A leucine, one of an adjacent pair on a helix, lies amid polar side chains and nearby loop prolines on the surface examined here. The target is a RusA family crossover junction endodeoxyribonuclease, and the binder is a 120-residue nanobody. All structures are models, and computation alone decides whether a swap helps, harms or maintains binding.

Target sequence: MIEFTIPLRPVTKKNHQQIRVNGKTGKRYIAQSEAYREYEQQCELLIPAEYKQRIDRPVNVKAVYYMPQARRVDLTNLNSALHDVLVKAEVLKDDSSLSPRIVVGTDGSRVEVDRDNPRTEVEITEAGE

Starting nanobody: EVQLAESGGGLVEPGGSLRLSCAASGRTFSDLTVGWGRQAPGKQRELVATIDSSGYTKYVDSVKGRFTISRDNAKNTVYLQMNSLKPEDTAVYYCNALVKRRGGPPTISWGQGTQVTVSS

In silico complex, binder last:
Amino acid sequence: MIEFTIPLRPVTKKNHQQIRVNGKTGKRYIAQSEAYREYEQQCELLIPAEYKQRIDRPVNVKAVYYMPQARRVDLTNLNSALHDVLVKAEVLKDDSSLSPRIVVGTDGSRVEVDRDNPRTEVEITEAGE
Amino acid sequence: EVQLAESGGGLVEPGGSLRLSCAASGRTFSDLTVGWGRQAPGKQRELVATIDSSGYTKYVDSVKGRFTISRDNAKNTVYLQMNSLKPEDTAVYYCNALVKRRGGPPTISWGQGTQVTVSS
């Protein structure tokens, strides 16, 4: 069992619809993709080195997301972003499309509100017997 | 509880160096993961470097090779040596500690900050 906290505001991963191109300058505005990339780097700094195990066995990933505001947030989008972070940070082994699924459950995952201490509490347990 | 006090900020020309210090009190320093963050004007505060209780260091890409974090557990102090400074490094620099608590989530404690300005 691995248990740790990411003391950062939870971030969702937004797809292609956030990319805008200014017609006059040609500059793309991909601020949300950049915000996710920054979140990913920050998580890499915060996840203890002892948890960088590249787990290659099925796991349940319980995540409690403490948001700074009571807004609607899609739990599935939060989970997707976190799972990608866990792979990038080498907690879980790459990769989804070419290998067996590693995250087989998200039991216990939920969204909460904590204005003063936004964070993600993560608990990774082996699935199955 | 941990209290953090930063020092060493100032005005420096591009390409110059500064060494930041952060004194910690109120808890056993050697057990903490400590680090440095910064907040540039108009931007969110970001972590730039961390060092854990075993001395393992991590850096964001933008400072790798230029900044070095270190700790002195006998003095309860964490340092940030900043070399080859760029105008983009201008920010308030904050010391931080990740405080792990039994029965509750760990939190980040921040210092009050020290200004670093890189300009001609």

Residues are numbered sequentially along each chain, not by an antibody scheme. Every swap is in the binder, and each variant is compared with the reference, the best design so far. The first reference is the starting nanobody, which the model cannot place reliably on the target.

The first variant combines T50D and Y59N in CDR2, where neither original residue has a defined partner. It scores below the reference and is dropped. Its placement is also uncertain, so contacts cannot explain the decline.

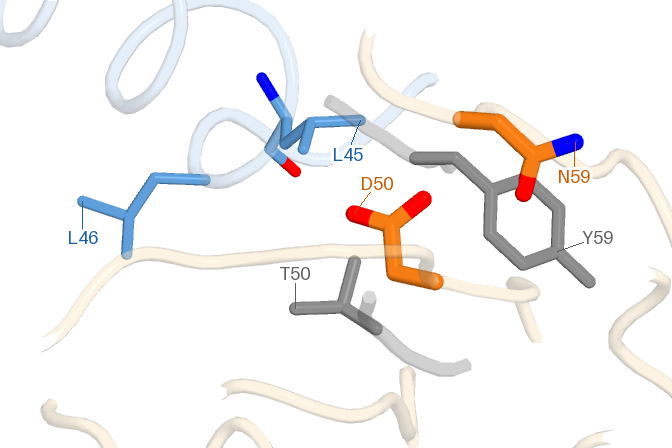
T50D and Y59N near target L45 and L46, with old side chains gray, new ones orange and target residues blue. These views use one predicted model apiece and draw its polar contacts as dashes; the description keeps to bonds found in a majority of the models.

K100L replaces a CDR3 lysine that has no assignable contacts. The swap is predicted to be tolerated, but removing the charge does not settle the binder, and the reference stands.

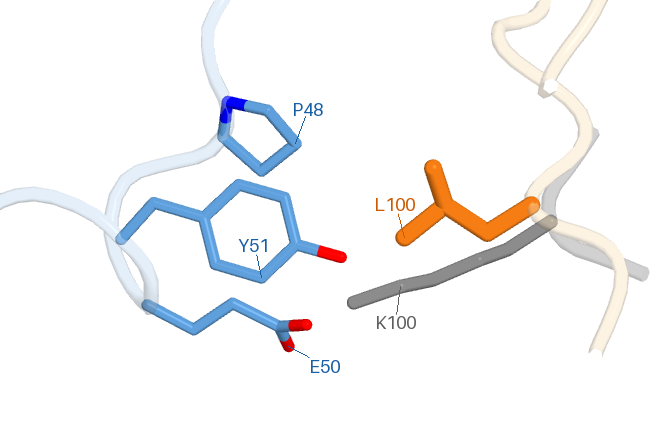
K100L with target P48, E50 and Y51, the old binder overlaid on the new pose.

I108L moves the branch point of a CDR3 side chain whose partners are unknown. This variant scores level with the reference, still lacks a dependable orientation and is not kept.

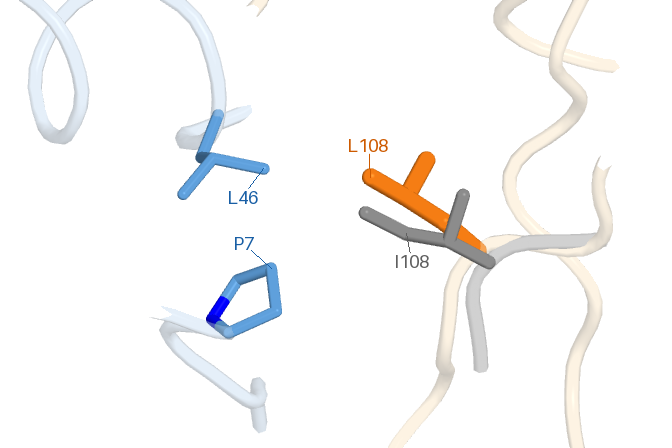
I108L with target P7 and L46, the old binder overlaid on the new pose.

Y56P in CDR2 comes with T107A in CDR3, again at positions without established contacts. By the model, the variant is about as likely to bind as the reference. No clear interface emerges, and both swaps are left behind.

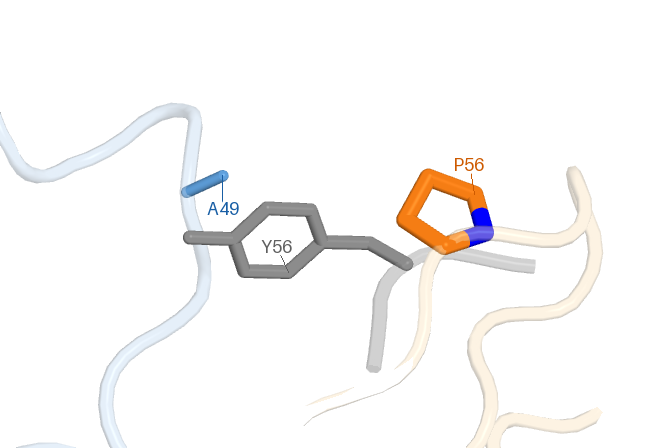
Y56P near target A49.

I108N puts a polar amide in place of the unplaced isoleucine. Predicted binding hardly moves, and isoleucine stays. With the pose unresolved, this says little about the chemistry the position prefers.

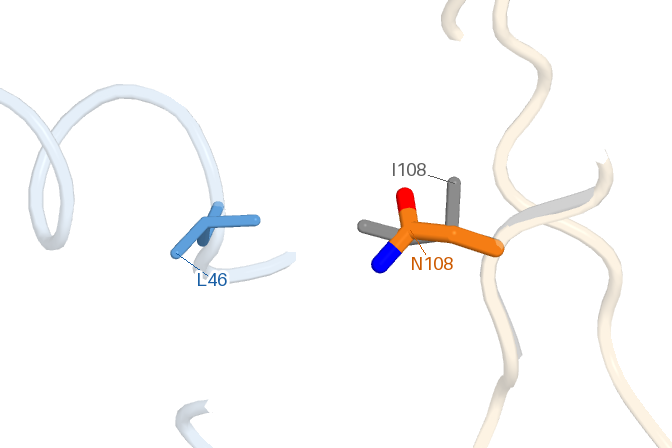
I108N with target L46, the old binder overlaid on the new pose.

P105H and I108M alter two CDR3 residues with no known partners. The pair is predicted to be tolerated, though it leaves the docking ambiguous and is not adopted.

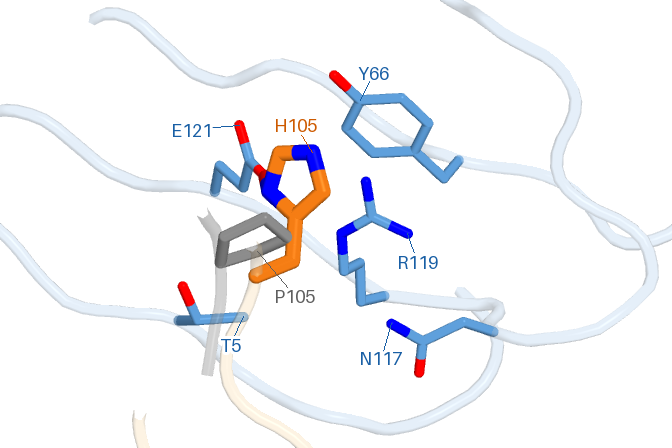
P105H with target T5, Y66, N117, R119 and E121.

P106W exchanges another unplaced CDR3 proline for a large aromatic residue. The variant is predicted to bind better and becomes the reference. The binder now has a credible pose, with W106 resting against target F4 and Y51 and hydrogen bonding to Y51. The indole's broad face and NH donor probably supply an anchor that proline cannot.

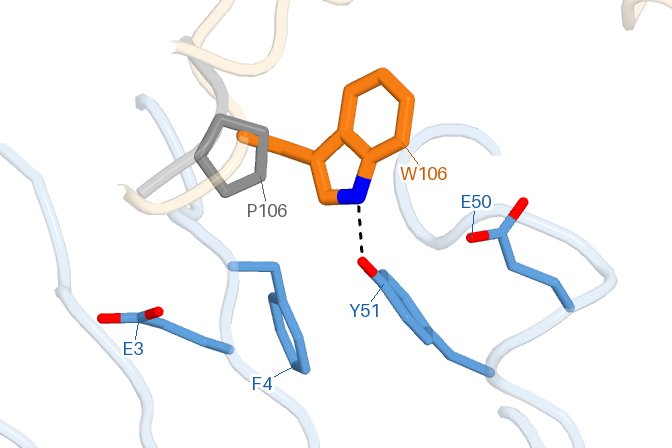
P106W with target E3, F4, E50 and Y51, the old binder overlaid on the new pose.

Y59F removes the hydroxyl from a CDR2 tyrosine that only grazes target L45. It scores on a par with the reference, which is retained. Phenylalanine makes the same glancing contact, suggesting that the hydroxyl contributes little.

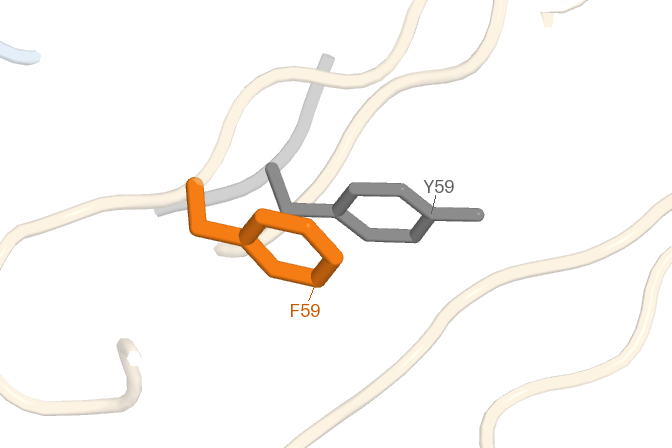
Y59F, with no target residue close enough to draw.

T57E adds a negative charge in CDR2, where the threonine has no lasting contact with the target. The swap is predicted to be neutral and is set aside. Glutamate finds no partner either, which likely explains the indifference.

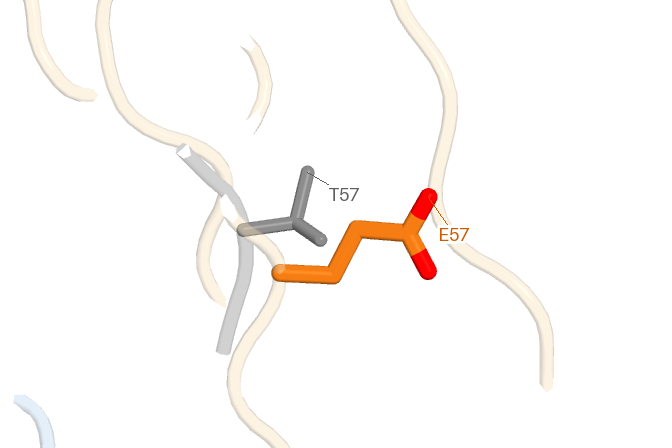
T57E, with no target residue close enough to draw.

Y59L replaces the ring that brushes target L45 with a smaller aliphatic group. Predicted binding is essentially unchanged, so tyrosine remains. Leucine loses even that light touch, and together with Y59F this suggests that position 59 bears little load.

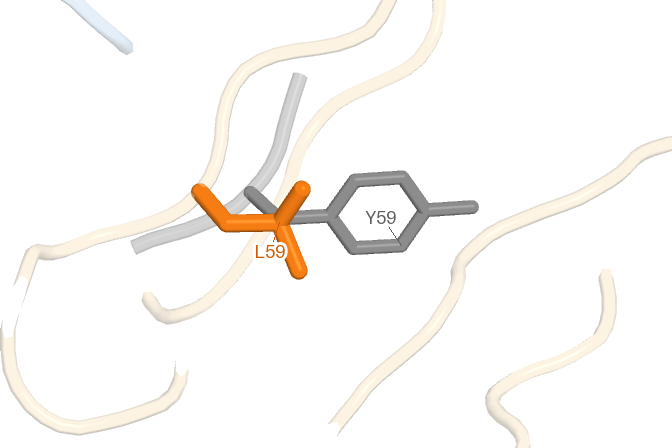
Y59L, with no target residue close enough to draw.

The next variant carries T33L in CDR1 with L98M and G104Q in CDR3. In the reference, T33 makes no persistent contact, L98 skims target L46 and P48, and G104 skims target E3. The variant scores far above the reference and replaces it. L33 now packs against target L46, M98 lies against P7 and L46, and Q104 has no stable partner.

The pose also shifts. In CDR2, T50 and D52 gain hydrogen bonds to the backbone of target L45 and A49, respectively, and Y56 meets A49. Binder D61 loses its hydrogen bond to Q41, and binder P105 leaves E3 and F4. Fuller burial of the nonpolar patch around L46 is a plausible cause of the gain, but this variant alone cannot apportion credit among the swaps.

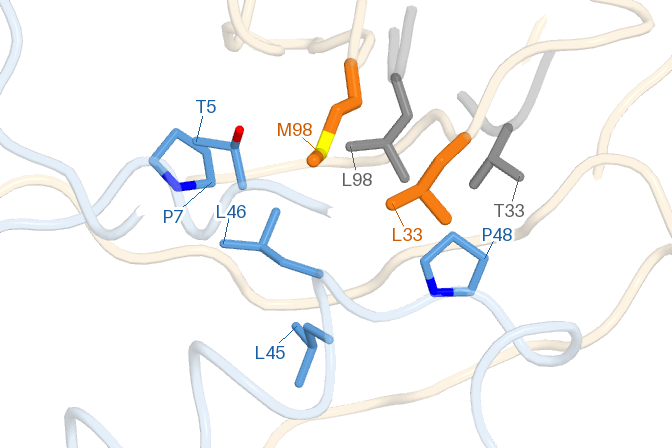
L98M and T33L with target T5, P7, L45, L46 and P48.

Y56M is paired with the reversion M98L. Beforehand, Y56 lies against target A49 and K52, and M98 against P7 and L46. The combination is predicted to be severely damaging and is discarded. M56 holds no steady contact, L98 only brushes L46 and P48, and binder L33 loses L46, although W106 picks up F4. Packing thins in all three CDRs' shared footprint, and either swap could be responsible.

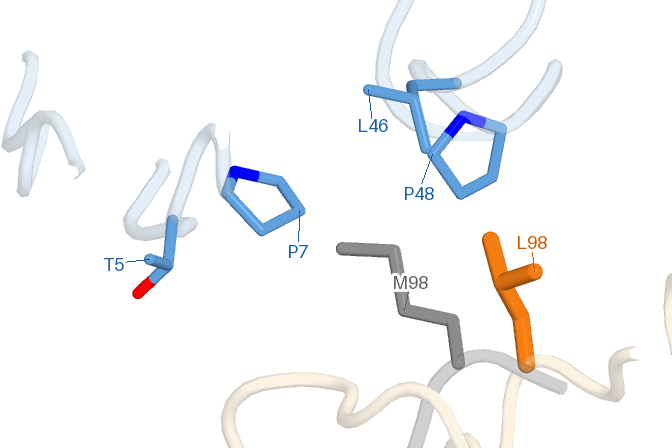
M98L, from the paired swap, with target T5, P7, L46 and P48.

M98L alone changes the residue covering target P7 and L46 while leaving Y56 intact. This variant is predicted to bind much more weakly, so methionine is kept. Leucine again merely grazes L46 and P48. The return of binder D61's hydrogen bond to Q41 and of W106's packing on F4 and Y51 does not compensate. Position 98 is now isolated as important: the longer, unbranched methionine probably reaches toward P7 in a way leucine cannot. Since this reversion suffices for a large loss, the cost of Y56M remains unknown.

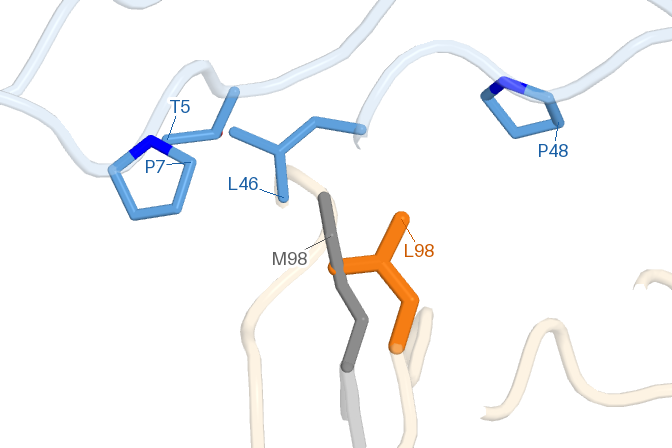
M98L alone with target T5, P7, L46 and P48.

I108L returns, now in a reference where I108 contacts target P7 and L46. It is predicted to be advantageous and is carried forward. L108 packs on P7 without a clear L46 contact, while binder L33 gains P48. The contacts do not fully explain the benefit, though leucine's shape may let neighboring residues seat better. Its earlier neutrality may reflect the lack of a settled interface at that stage.

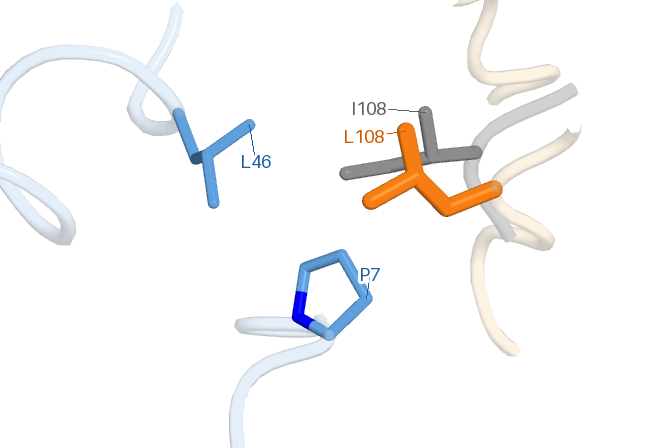
I108L with target P7 and L46.

D31G in CDR1 and T107N in CDR3 replace two residues that make no sustained target contact. By the model, this variant is more likely to bind, and it takes over as the reference. N107 hydrogen bonds to target N117, and binder P105 packs against the same residue, while L33 gives up P48. G31 remains without a partner. Asparagine's amide, which can both donate and accept hydrogen bonds, plausibly suits this polar loop, but an indirect effect of glycine cannot be excluded.

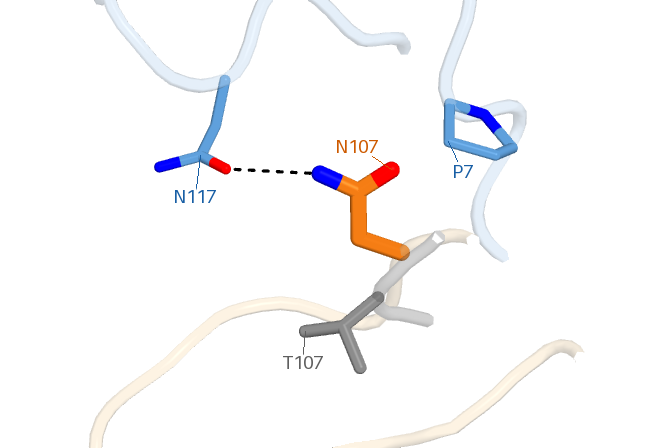
T107N with target P7 and N117.

L33Y and D52E enlarge two interface residues. L33 rests on target L46, while D52 contacts P48 and hydrogen bonds to the A49 backbone. The variant is predicted to bind far worse and is rejected. The pose shifts, with Y33 on P48 and E52 against A49 without the hydrogen bond. Binder L47 loses Q42, T50 loses its bond to the L45 backbone, and Y56 loses A49. W106 gains packing on F4 and backbone hydrogen bonds with T5, evidently too little in return. The extra bulk may push CDR2 off the helix, though neither swap is tested alone.

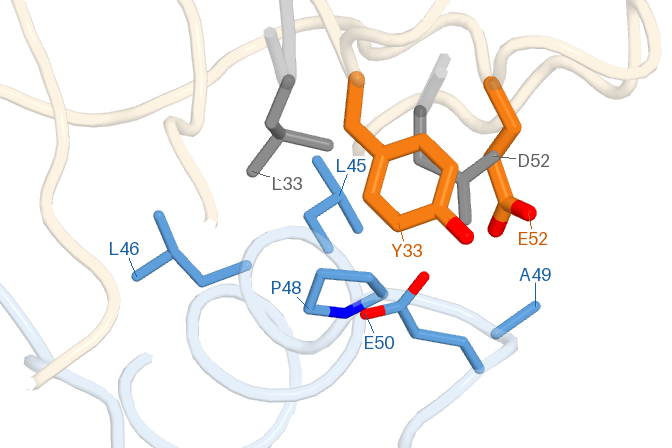
L33Y and D52E with target L45, L46, P48, A49 and E50.

The best design overall carries D31G, T33L, L98M, G104Q, P106W, T107N and I108L. It scores far above the starting nanobody, and its interface is modelled with confidence.

Final nanobody: EVQLAESGGGLVEPGGSLRLSCAASGRTFSGLLVGWGRQAPGKQRELVATIDSSGYTKYVDSVKGRFTISRDNAKNTVYLQMNSLKPEDTAVYYCNAMVKRRGQPWNLSWGQGTQVTVSS

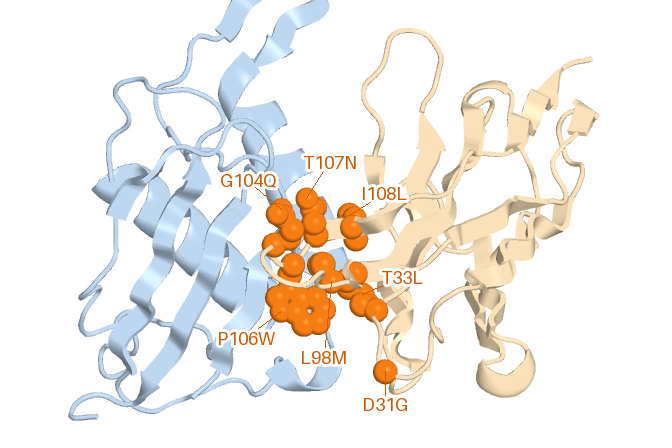
The final complex, with the target pale blue, the binder pale orange and side chains that differ from the start as orange spheres.

The predictions favor a binder that covers target P7, L45 and L46 with well-fitted nonpolar side chains. The clearest preferences are methionine over leucine at binder position 98, against P7, and leucine over isoleucine at 108, which touches both P7 and L46 in the final model. L33 adds cover on L46. Tryptophan at 106 first gives a defined pose and ends up against target T5, flanked by P105 on N117 and R119 and by the N107 amide bonded to N117.

Along the helix and the loop after it, the modelled interface uses short polar residues, T50 and D52, to bond to the target backbone, with aromatic Y56 on A49 and K52. Binder K58 forms a salt bridge with E44. Framework L47 and V60 pack around L45, and the backbones of L47 and D61 bond to Q42 and Q41. These contacts are largely untested by single swaps. The swaps tried at 57 and 59 alone offer no predicted gain. The predictions argue against returning 98 to leucine, enlarging 33 and 52 together, and, less clearly, combining T50D with Y59N.